How does an antibody grip a surface made largely of small side chains and exposed backbone, with opposite charges sitting close together? That was the problem posed by this site on the bacterial UPF0235 protein GGD90_000738. Every statement about binding here rests on a predicted interface, with structures and outcomes computed rather than measured.

The target sequence was: MAEWLDAVAGGCLLTLHIQPGAKKSEVVGVHGDALKIRLAAPPVDGRANEALIAFLATRLGLPKSALTLKSGQSSRRKRIEVSGAPADAESRLLGG

The starting antibody Fv was: VH: QVQLQESGPGLVKPSETLSLTCTVSGGSFSRAVWTWIRQPPGKGLEWIGYILRSEYTNYNPSLKSRVTISVDTSKSQFSLKLSSVTAADTAVYYCATFEFRGLSPESLTAVWGHGTTVTVSS VL: DIQMTQSPSSVSASVGDRVTITCRASQGIGIYLAWYQQKPGKAPKLLIYAASTLQSGVPSRFSGSGSGTDFTLTISSLQPEDFATYYCQQLFLSPYTFGQGTKVEIK

Predicted structure:
Amino acid sequence: MAEWLDAVAGGCLLTLHIQPGAKKSEVVGVHGDALKIRLAAPPVDGRANEALIAFLATRLGLPKSALTLKSGQSSRRKRIEVSGAPADAESRLLGG
Amino acid sequence: QVQLQESGPGLVKPSETLSLTCTVSGGSFSRAVWTWIRQPPGKGLEWIGYILRSEYTNYNPSLKSRVTISVDTSKSQFSLKLSSVTAADTAVYYCATFEFRGLSPESLTAVWGHGTTVTVSS
Amino acid sequence: DIQMTQSPSSVSASVGDRVTITCRASQGIGIYLAWYQQKPGKAPKLLIYAASTLQSGVPSRFSGSGSGTDFTLTISSLQPEDFATYYCQQLFLSPYTFGQGTKVEIK
């Protein structure tokens, strides 16, 4: 599994590097031990986090309630727990 | 075959910090979920939290303000500190590993330590 | 937090009996459920995970079923070594809570 994806009980933990203020939300690629994501959201804490959850939920085919921001509320480096993660979560996020 | 052994003081005074170590042998310090669980005398099991090799921690909200879990990969150990203890923290403390080879719940391997009794008393 | 409720709290049974223990989750957990056996003074022993997958080395008289909120552990023919306390644990959403336990004791 990629360094940015840890299998845990219930599914997985994602380690992310977030760049807000983009024109389009997209996965950029590996950034150190994180997955870099550009977000089409203003760099305002709550809005960026909501946009991130919505983007990931869509890519993973899960409801937003399956994703929980575990750390990095006000940081570019974020950890998100995914409950019920699909077996192909890594490829959905990379190749999607 | 991974093996786990808890160690640390069996008696802790109220208001002090409970400190335990789990020594891991017979396996690699891979992408397992390194977990602490406790059981008060005559009662059920309570999940305390875990640490990953990356040092990411996830704690039971009921204990989060008092819990620190740490890892020392050079010694193949992970530890629990629980601050400001009371008699309610008297329990058998277990370390455990949960390892998943993929994202399927059927991929689980779980190993428990033997448990160590900690008594909080004046 | 997801609450796990086991029933019965205890069961008195004879060798050879069929024993059924249930575990109910306060919200859906898919199949992310484990069953443990615990004898006095010992660590819990994993019996079943993913609701129905039997751990290696566990006798086939143990079986698990269910998904979502309702789960069952069955011992098809109780043996002397099966007198113990049994716990369920949800492994879906942290904190990964346990049921309160079911004590199986000799009649």

Antibody residues are marked HC for heavy chain or LC for light chain, and numbered sequentially along each. At the start, both CDR3 loops gathered around the target stretch from Ala7 to Gly10. HC Arg31 reached the target's N-terminus, and HC Tyr56 lay against its Leu13, Lys70 and Arg79.

The first round, LC p.Ser94Asp, left predicted binding essentially unchanged. The CDR-L3 serine had only grazed target Lys70 and Glu81. Aspartate formed a salt bridge with the lysine but sat near the glutamate, so attraction and repulsion may have cancelled. Serine stayed.

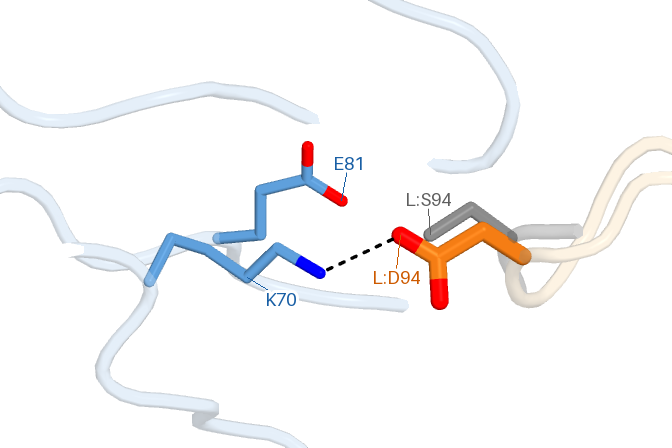
LC p.Ser94Asp is shown beside target Lys70 and Glu81, with the old side chain gray, the new one orange and target residues blue. Each close-up shows one of several predicted models, with close polar atoms joined by dashes; the text follows the consensus of the predictions, so the two can differ.

With HC p.Phe100Tyr/p.Leu103Glu, predicted binding was far weaker, and the pair was dropped. In CDR-H3, tyrosine kept phenylalanine's contacts with target Ala7, Val8 and Ala9. Glutamate, however, gave up leucine's packing against target Leu5, Ala7 and Pro86, and merely brushed Ala87. A charge probably suited that nonpolar patch poorly, although neither substitution was tested alone.

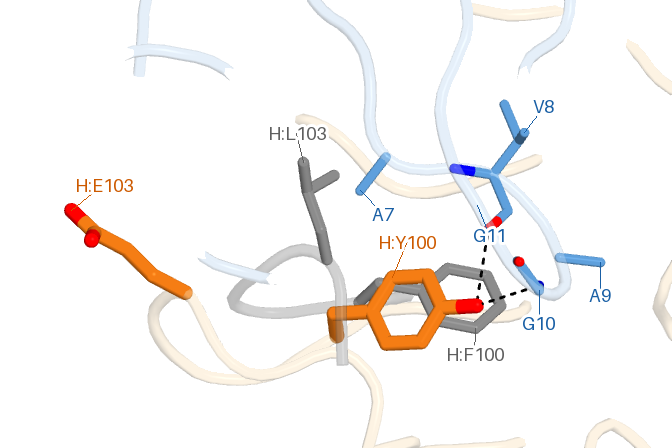
HC p.Phe100Tyr/p.Leu103Glu appears near target Ala7 to Gly11, with the old binder laid onto the new pose.

Next, HC p.Val33Thr was predicted to boost binding, giving a new best design so far. Both CDR-H1 residues rested against target Val8. Nearby, HC Arg31 gained packing and a hydrogen bond to the backbone of target Glu3, while HC Leu52 lost its packing against Val8. Threonine adds a hydroxyl to a valine-like shape, and may have helped by subtly repositioning the loop.

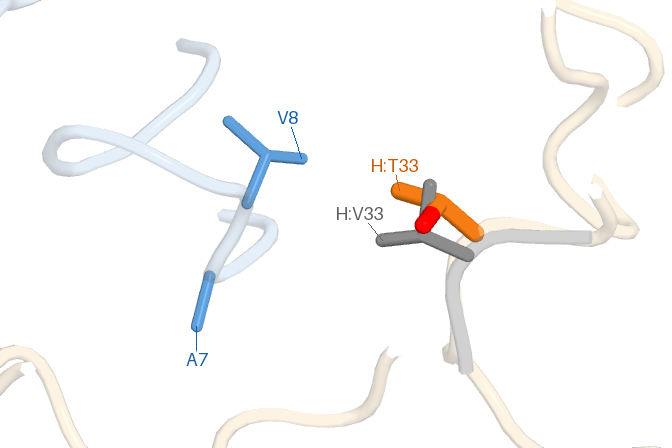
HC p.Val33Thr is drawn with target Ala7 and Val8.

HC p.Asn58Asp/LC p.Leu93Lys made predicted binding stronger, and both substitutions were carried forward. In CDR-H2, asparagine had scarcely reached target Lys70 and Glu81, whereas aspartate formed a salt bridge with Lys70 despite the nearby glutamate. The CDR-L3 lysine, like leucine, skimmed target Glu81 and Ser83, and also brushed Ser65 and Thr68. Its neighbour LC Phe92 gained a backbone hydrogen bond to Ser83. The salt bridge was a plausible cause, but the credit belonged to the pair.

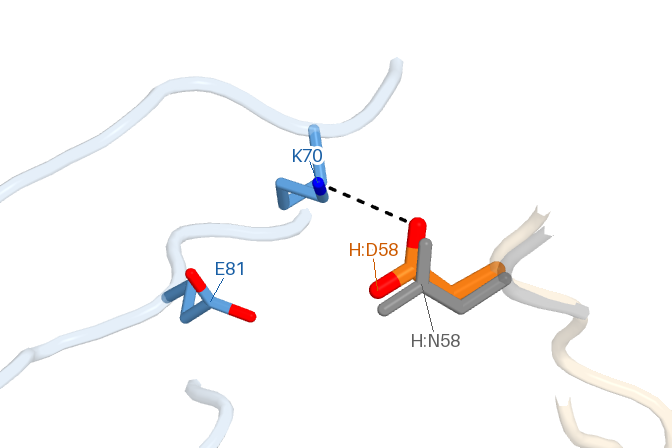
HC p.Asn58Asp is shown with target Lys70 and Glu81.

HC p.Leu103Phe/LC p.Lys93Leu was predicted to diminish binding and was set aside. HC Leu103 had contacted target Ala7, Pro86 and Ala87; phenylalanine left Pro86 but spread to residues including Met1, Leu5, Cys12 and Ala89. The restored LC leucine made only glancing contacts, and the LC Phe92 bond to target Ser83 disappeared. Either substitution could have been responsible, but broader contact did not guarantee improvement.

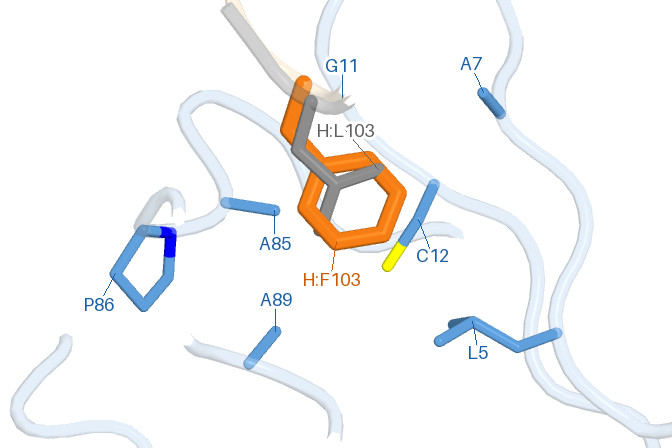
HC p.Leu103Phe sits among target residues including Leu5, Ala7, Cys12 and Pro86.

After HC p.Tyr50Ser, predicted binding was much weaker, so tyrosine remained. This CDR-H2 ring had only brushed target Val8, and serine made no lasting contact. New salt bridges from HC Arg53 to target Glu3 and Asp6 did not compensate. The contacts explained little; perhaps the ring supported the surrounding loops.

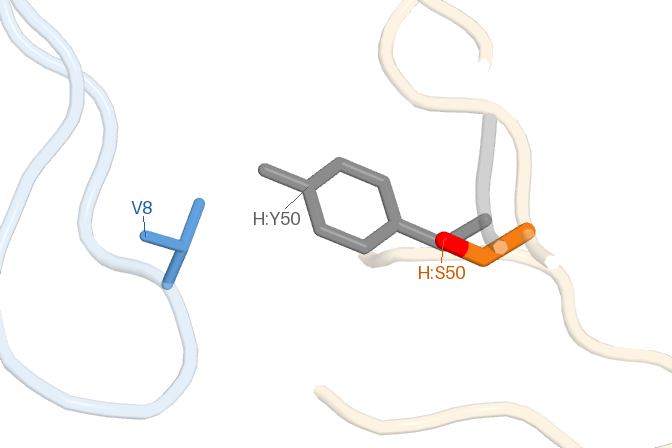
HC p.Tyr50Ser is drawn beside target Val8.

HC p.Arg31Gly made no appreciable difference to predicted binding and was not adopted. The CDR-H1 arginine had formed a salt bridge with target Asp6 and hydrogen bonds to the backbone of Met1, Ala2 and Leu5. Glycine just grazed Ala7. Such polar contacts may earn little once the costs of shedding water and ordering a flexible side chain are paid.

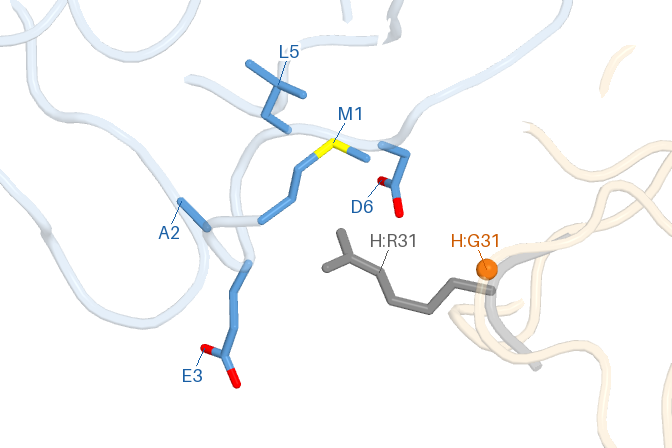
HC p.Arg31Gly appears with target Met1, Ala2, Glu3, Leu5 and Asp6.

The round with LC p.Tyr96Trp gave weaker predicted binding. Both CDR-L3 rings lay against target Ala9, but tryptophan lost tyrosine's hydrogen bonds to the Ala9 backbone and Glu81. Contacts from LC Tyr32 to target Gly84 and LC Phe92 to Ser83 also went, suggesting that the larger ring disturbed its neighbours. Tyrosine was retained.

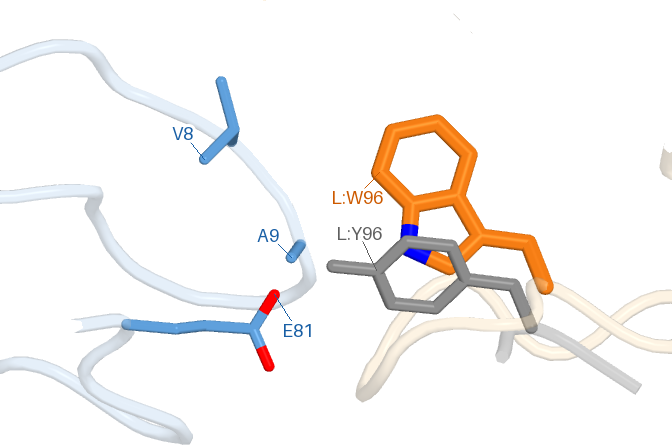
LC p.Tyr96Trp is shown near target Val8, Ala9 and Glu81.

Predicted binding held steady with HC p.Phe98Tyr. Neither CDR-H3 ring made sustained contact with the target, so the added hydroxyl presumably had little to offer. The best design so far stood.

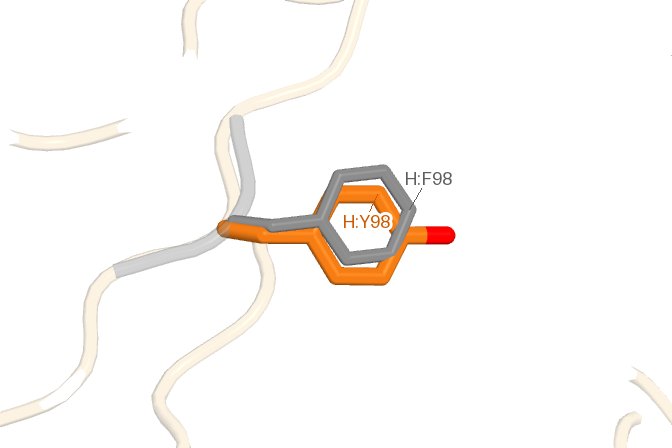
HC p.Phe98Tyr is shown with no target residue close enough to draw.

HC p.Phe100Val was predicted to boost binding and joined the best design so far. Phenylalanine had pressed against target Val8 and Ala9, while valine only lightly touched these and Ala7. LC Tyr96 also lost its hydrogen bonds to target Ala9 and Glu81. These losses did not explain the gain, though a smaller side chain may have let CDR-H3 settle with less strain.

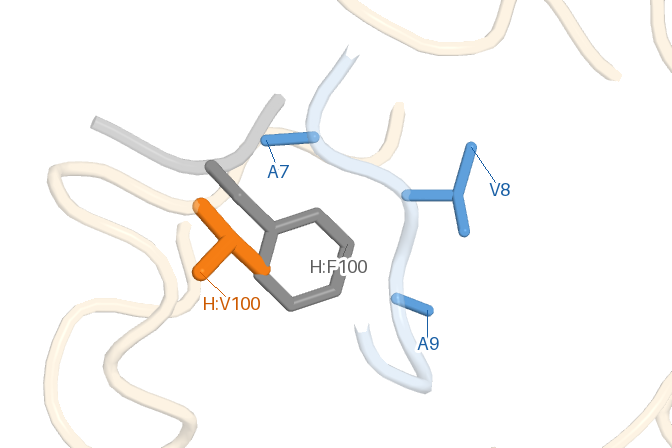
HC p.Phe100Val is drawn with target Ala7, Val8 and Ala9.

LC p.Phe92Trp/p.Ser94Ala left predicted binding about where it was, and neither was kept. Tryptophan preserved the packing and backbone hydrogen bond at target Ser83 and extended to Gly84. Alanine lost serine's hydrogen bond to target Lys70 but kept the backbone bond to Glu81. The surviving main-chain bonds may have accounted for this tolerance.

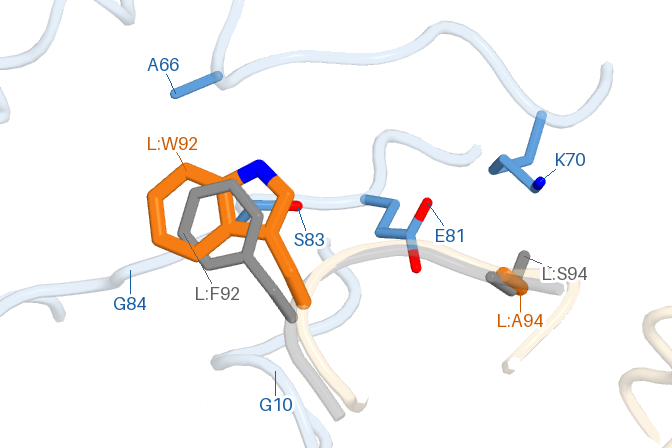
LC p.Phe92Trp/p.Ser94Ala appears with target residues including Lys70, Glu81, Ser83 and Gly84.

HC p.Trp34Leu was neutral for predicted binding and was passed over. Neither CDR-H1 residue steadily engaged the target. HC Arg31 lost its hydrogen bonds to the target's N-terminal backbone, again suggesting that they contributed little.

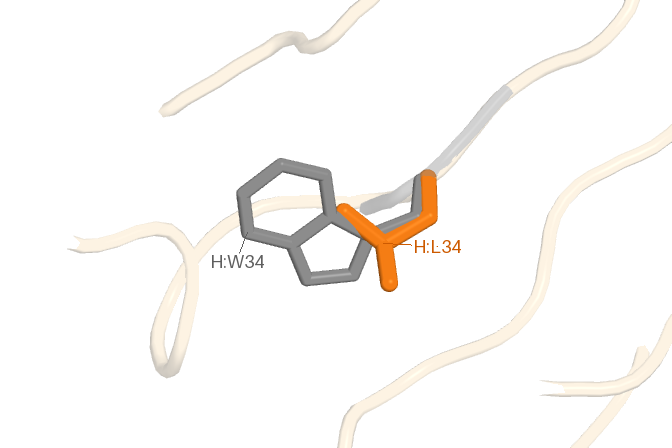
HC p.Trp34Leu is drawn without target residues, as none lies close enough.

With LC p.Phe92Leu, predicted binding was much the same, and phenylalanine stayed. Leucine reproduced both the packing and the backbone hydrogen bond at target Ser83, so an aromatic ring appeared unnecessary here.

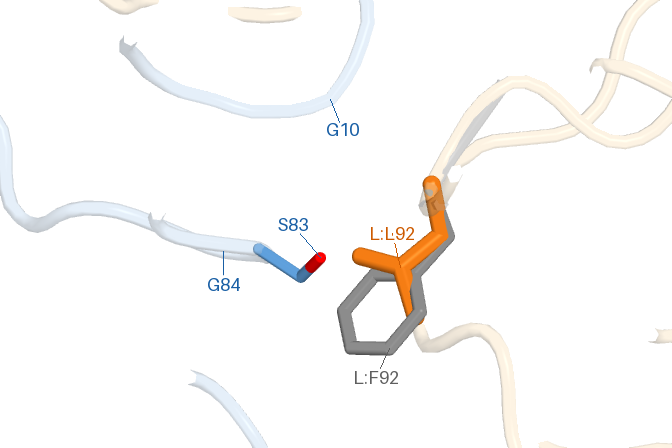
LC p.Phe92Leu is shown beside target Gly10, Ser83 and Gly84.

HC p.Asp58Lys was predicted to diminish binding sharply and was rejected. The new lysine lay against target Lys70, replacing a salt bridge with adjacent positive charges. Although target Glu81 was nearby, Lys70 seemed to set the charge preference at this position.

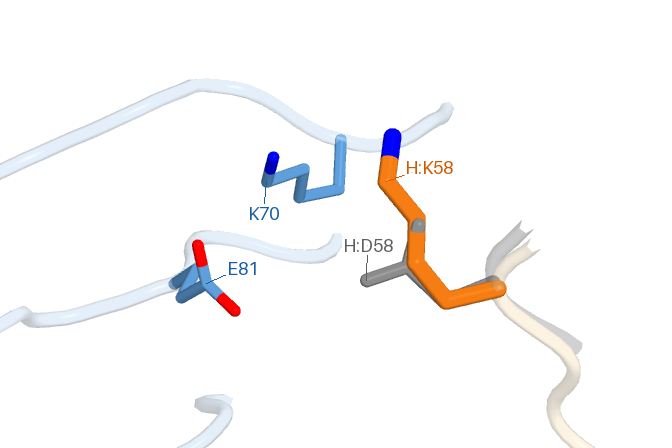
HC p.Asp58Lys is drawn with target Lys70 and Glu81.

Predicted binding was far weaker with LC p.Tyr32Trp/p.Ser94His, which was discarded. The CDR-L1 tyrosine had spanned target Gly10 and Gly84, whereas tryptophan covered Ala9 and Gly10. Histidine hydrogen-bonded to target Lys70 and Glu81, but serine's backbone bond to Glu81 was gone, as was the LC Phe92 bond to Ser83. Added bulk at either position may have displaced the light-chain loops.

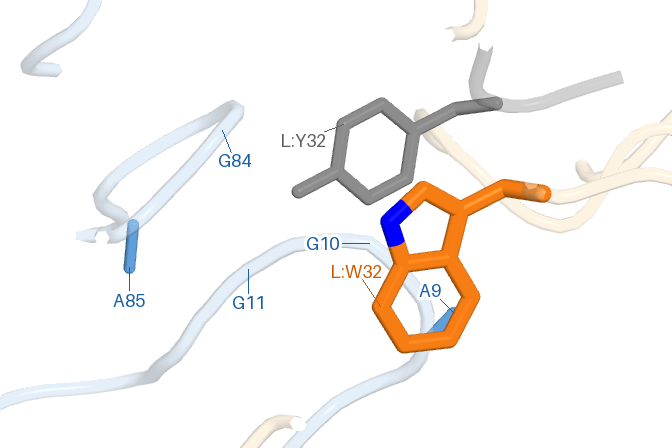
LC p.Tyr32Trp appears near target Ala9, Gly10, Gly11, Gly84 and Ala85.

HC p.Arg31Glu hardly moved predicted binding and was not carried forward. It removed arginine's salt bridge and hydrogen bonds, and placed a negative charge near target Asp6. As with glycine, the result suggested that this position bore little load.

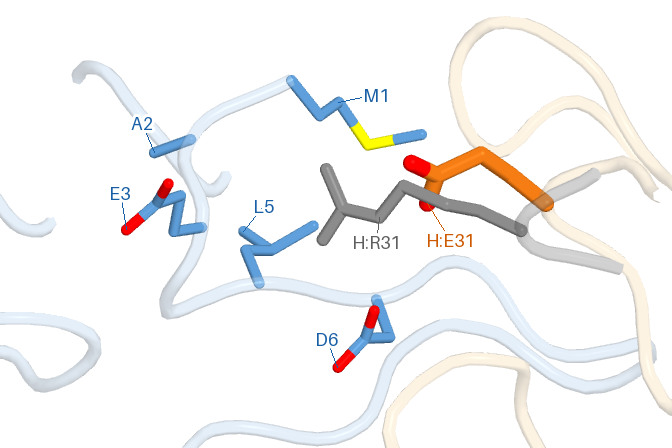
HC p.Arg31Glu is shown with target Met1, Ala2, Glu3, Leu5 and Asp6.

LC p.Tyr32Lys was predicted to diminish binding greatly, so tyrosine was kept. Its packing against target Gly10 and Gly84 gave way to faint contact with Ala9 and Gly10. HC Leu103 also lost some packing, and LC Ser94 its backbone bond to target Glu81. Glycines expose flat peptide surfaces, which a tyrosine ring probably covered better than a flexible, charged chain.

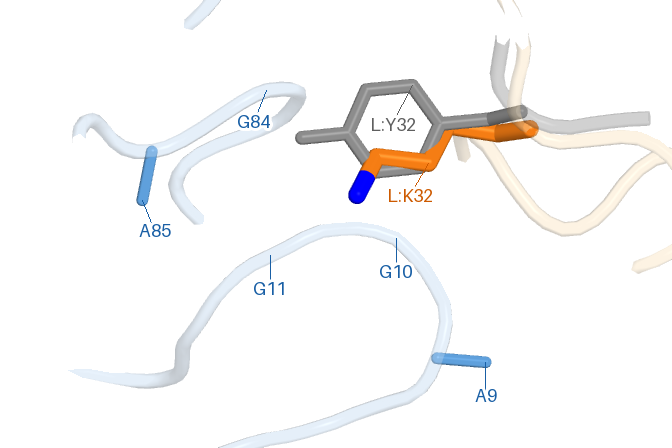
LC p.Tyr32Lys is drawn near target Ala9, Gly10, Gly11, Gly84 and Ala85.

The best design overall carried HC p.Val33Thr/p.Asn58Asp/p.Phe100Val and LC p.Leu93Lys, and its predicted binding was far stronger than at the start, with a confidently modelled interface.

Its sequence was: VH: QVQLQESGPGLVKPSETLSLTCTVSGGSFSRATWTWIRQPPGKGLEWIGYILRSEYTDYNPSLKSRVTISVDTSKSQFSLKLSSVTAADTAVYYCATFEVRGLSPESLTAVWGHGTTVTVSS VL: DIQMTQSPSSVSASVGDRVTITCRASQGIGIYLAWYQQKPGKAPKLLIYAASTLQSGVPSRFSGSGSGTDFTLTISSLQPEDFATYYCQQLFKSPYTFGQGTKVEIK

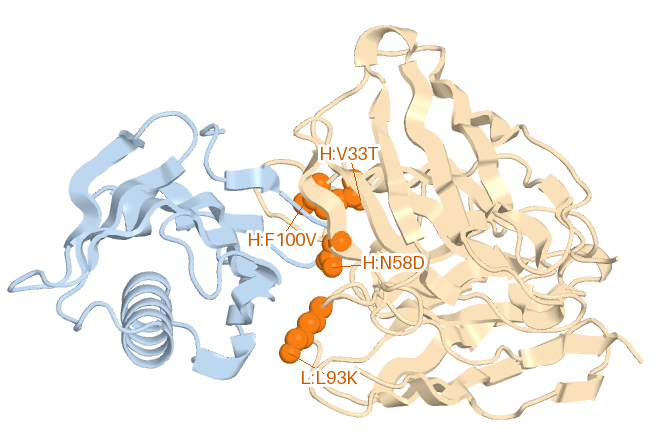
The final complex is shown with the target pale blue, the binder pale orange and the side chains that differ from the start as orange spheres.

So what did this target want? The predictions favored tyrosine at LC 32 across target Gly10 and Gly84, aspartate at HC 58 facing Lys70, and leucine at HC 103 on the nonpolar patch around Leu5 and Ala7, though alternatives to that leucine were tested only in pairs. Near target Val8 and Ala9, they favored compact threonine at HC 33 and valine at HC 100, with tyrosines at HC 50 and LC 96. The CDR-L3 backbone supplied hydrogen bonds to target Gly10, Glu81 and Ser83, while the side chains at LC 92 and HC 31 could vary. The things to avoid were lysine at HC 58 or LC 32, serine at HC 50, tryptophan at LC 96 and, less certainly, a negative charge at HC 103 or extra bulk at LC 32 and LC 94.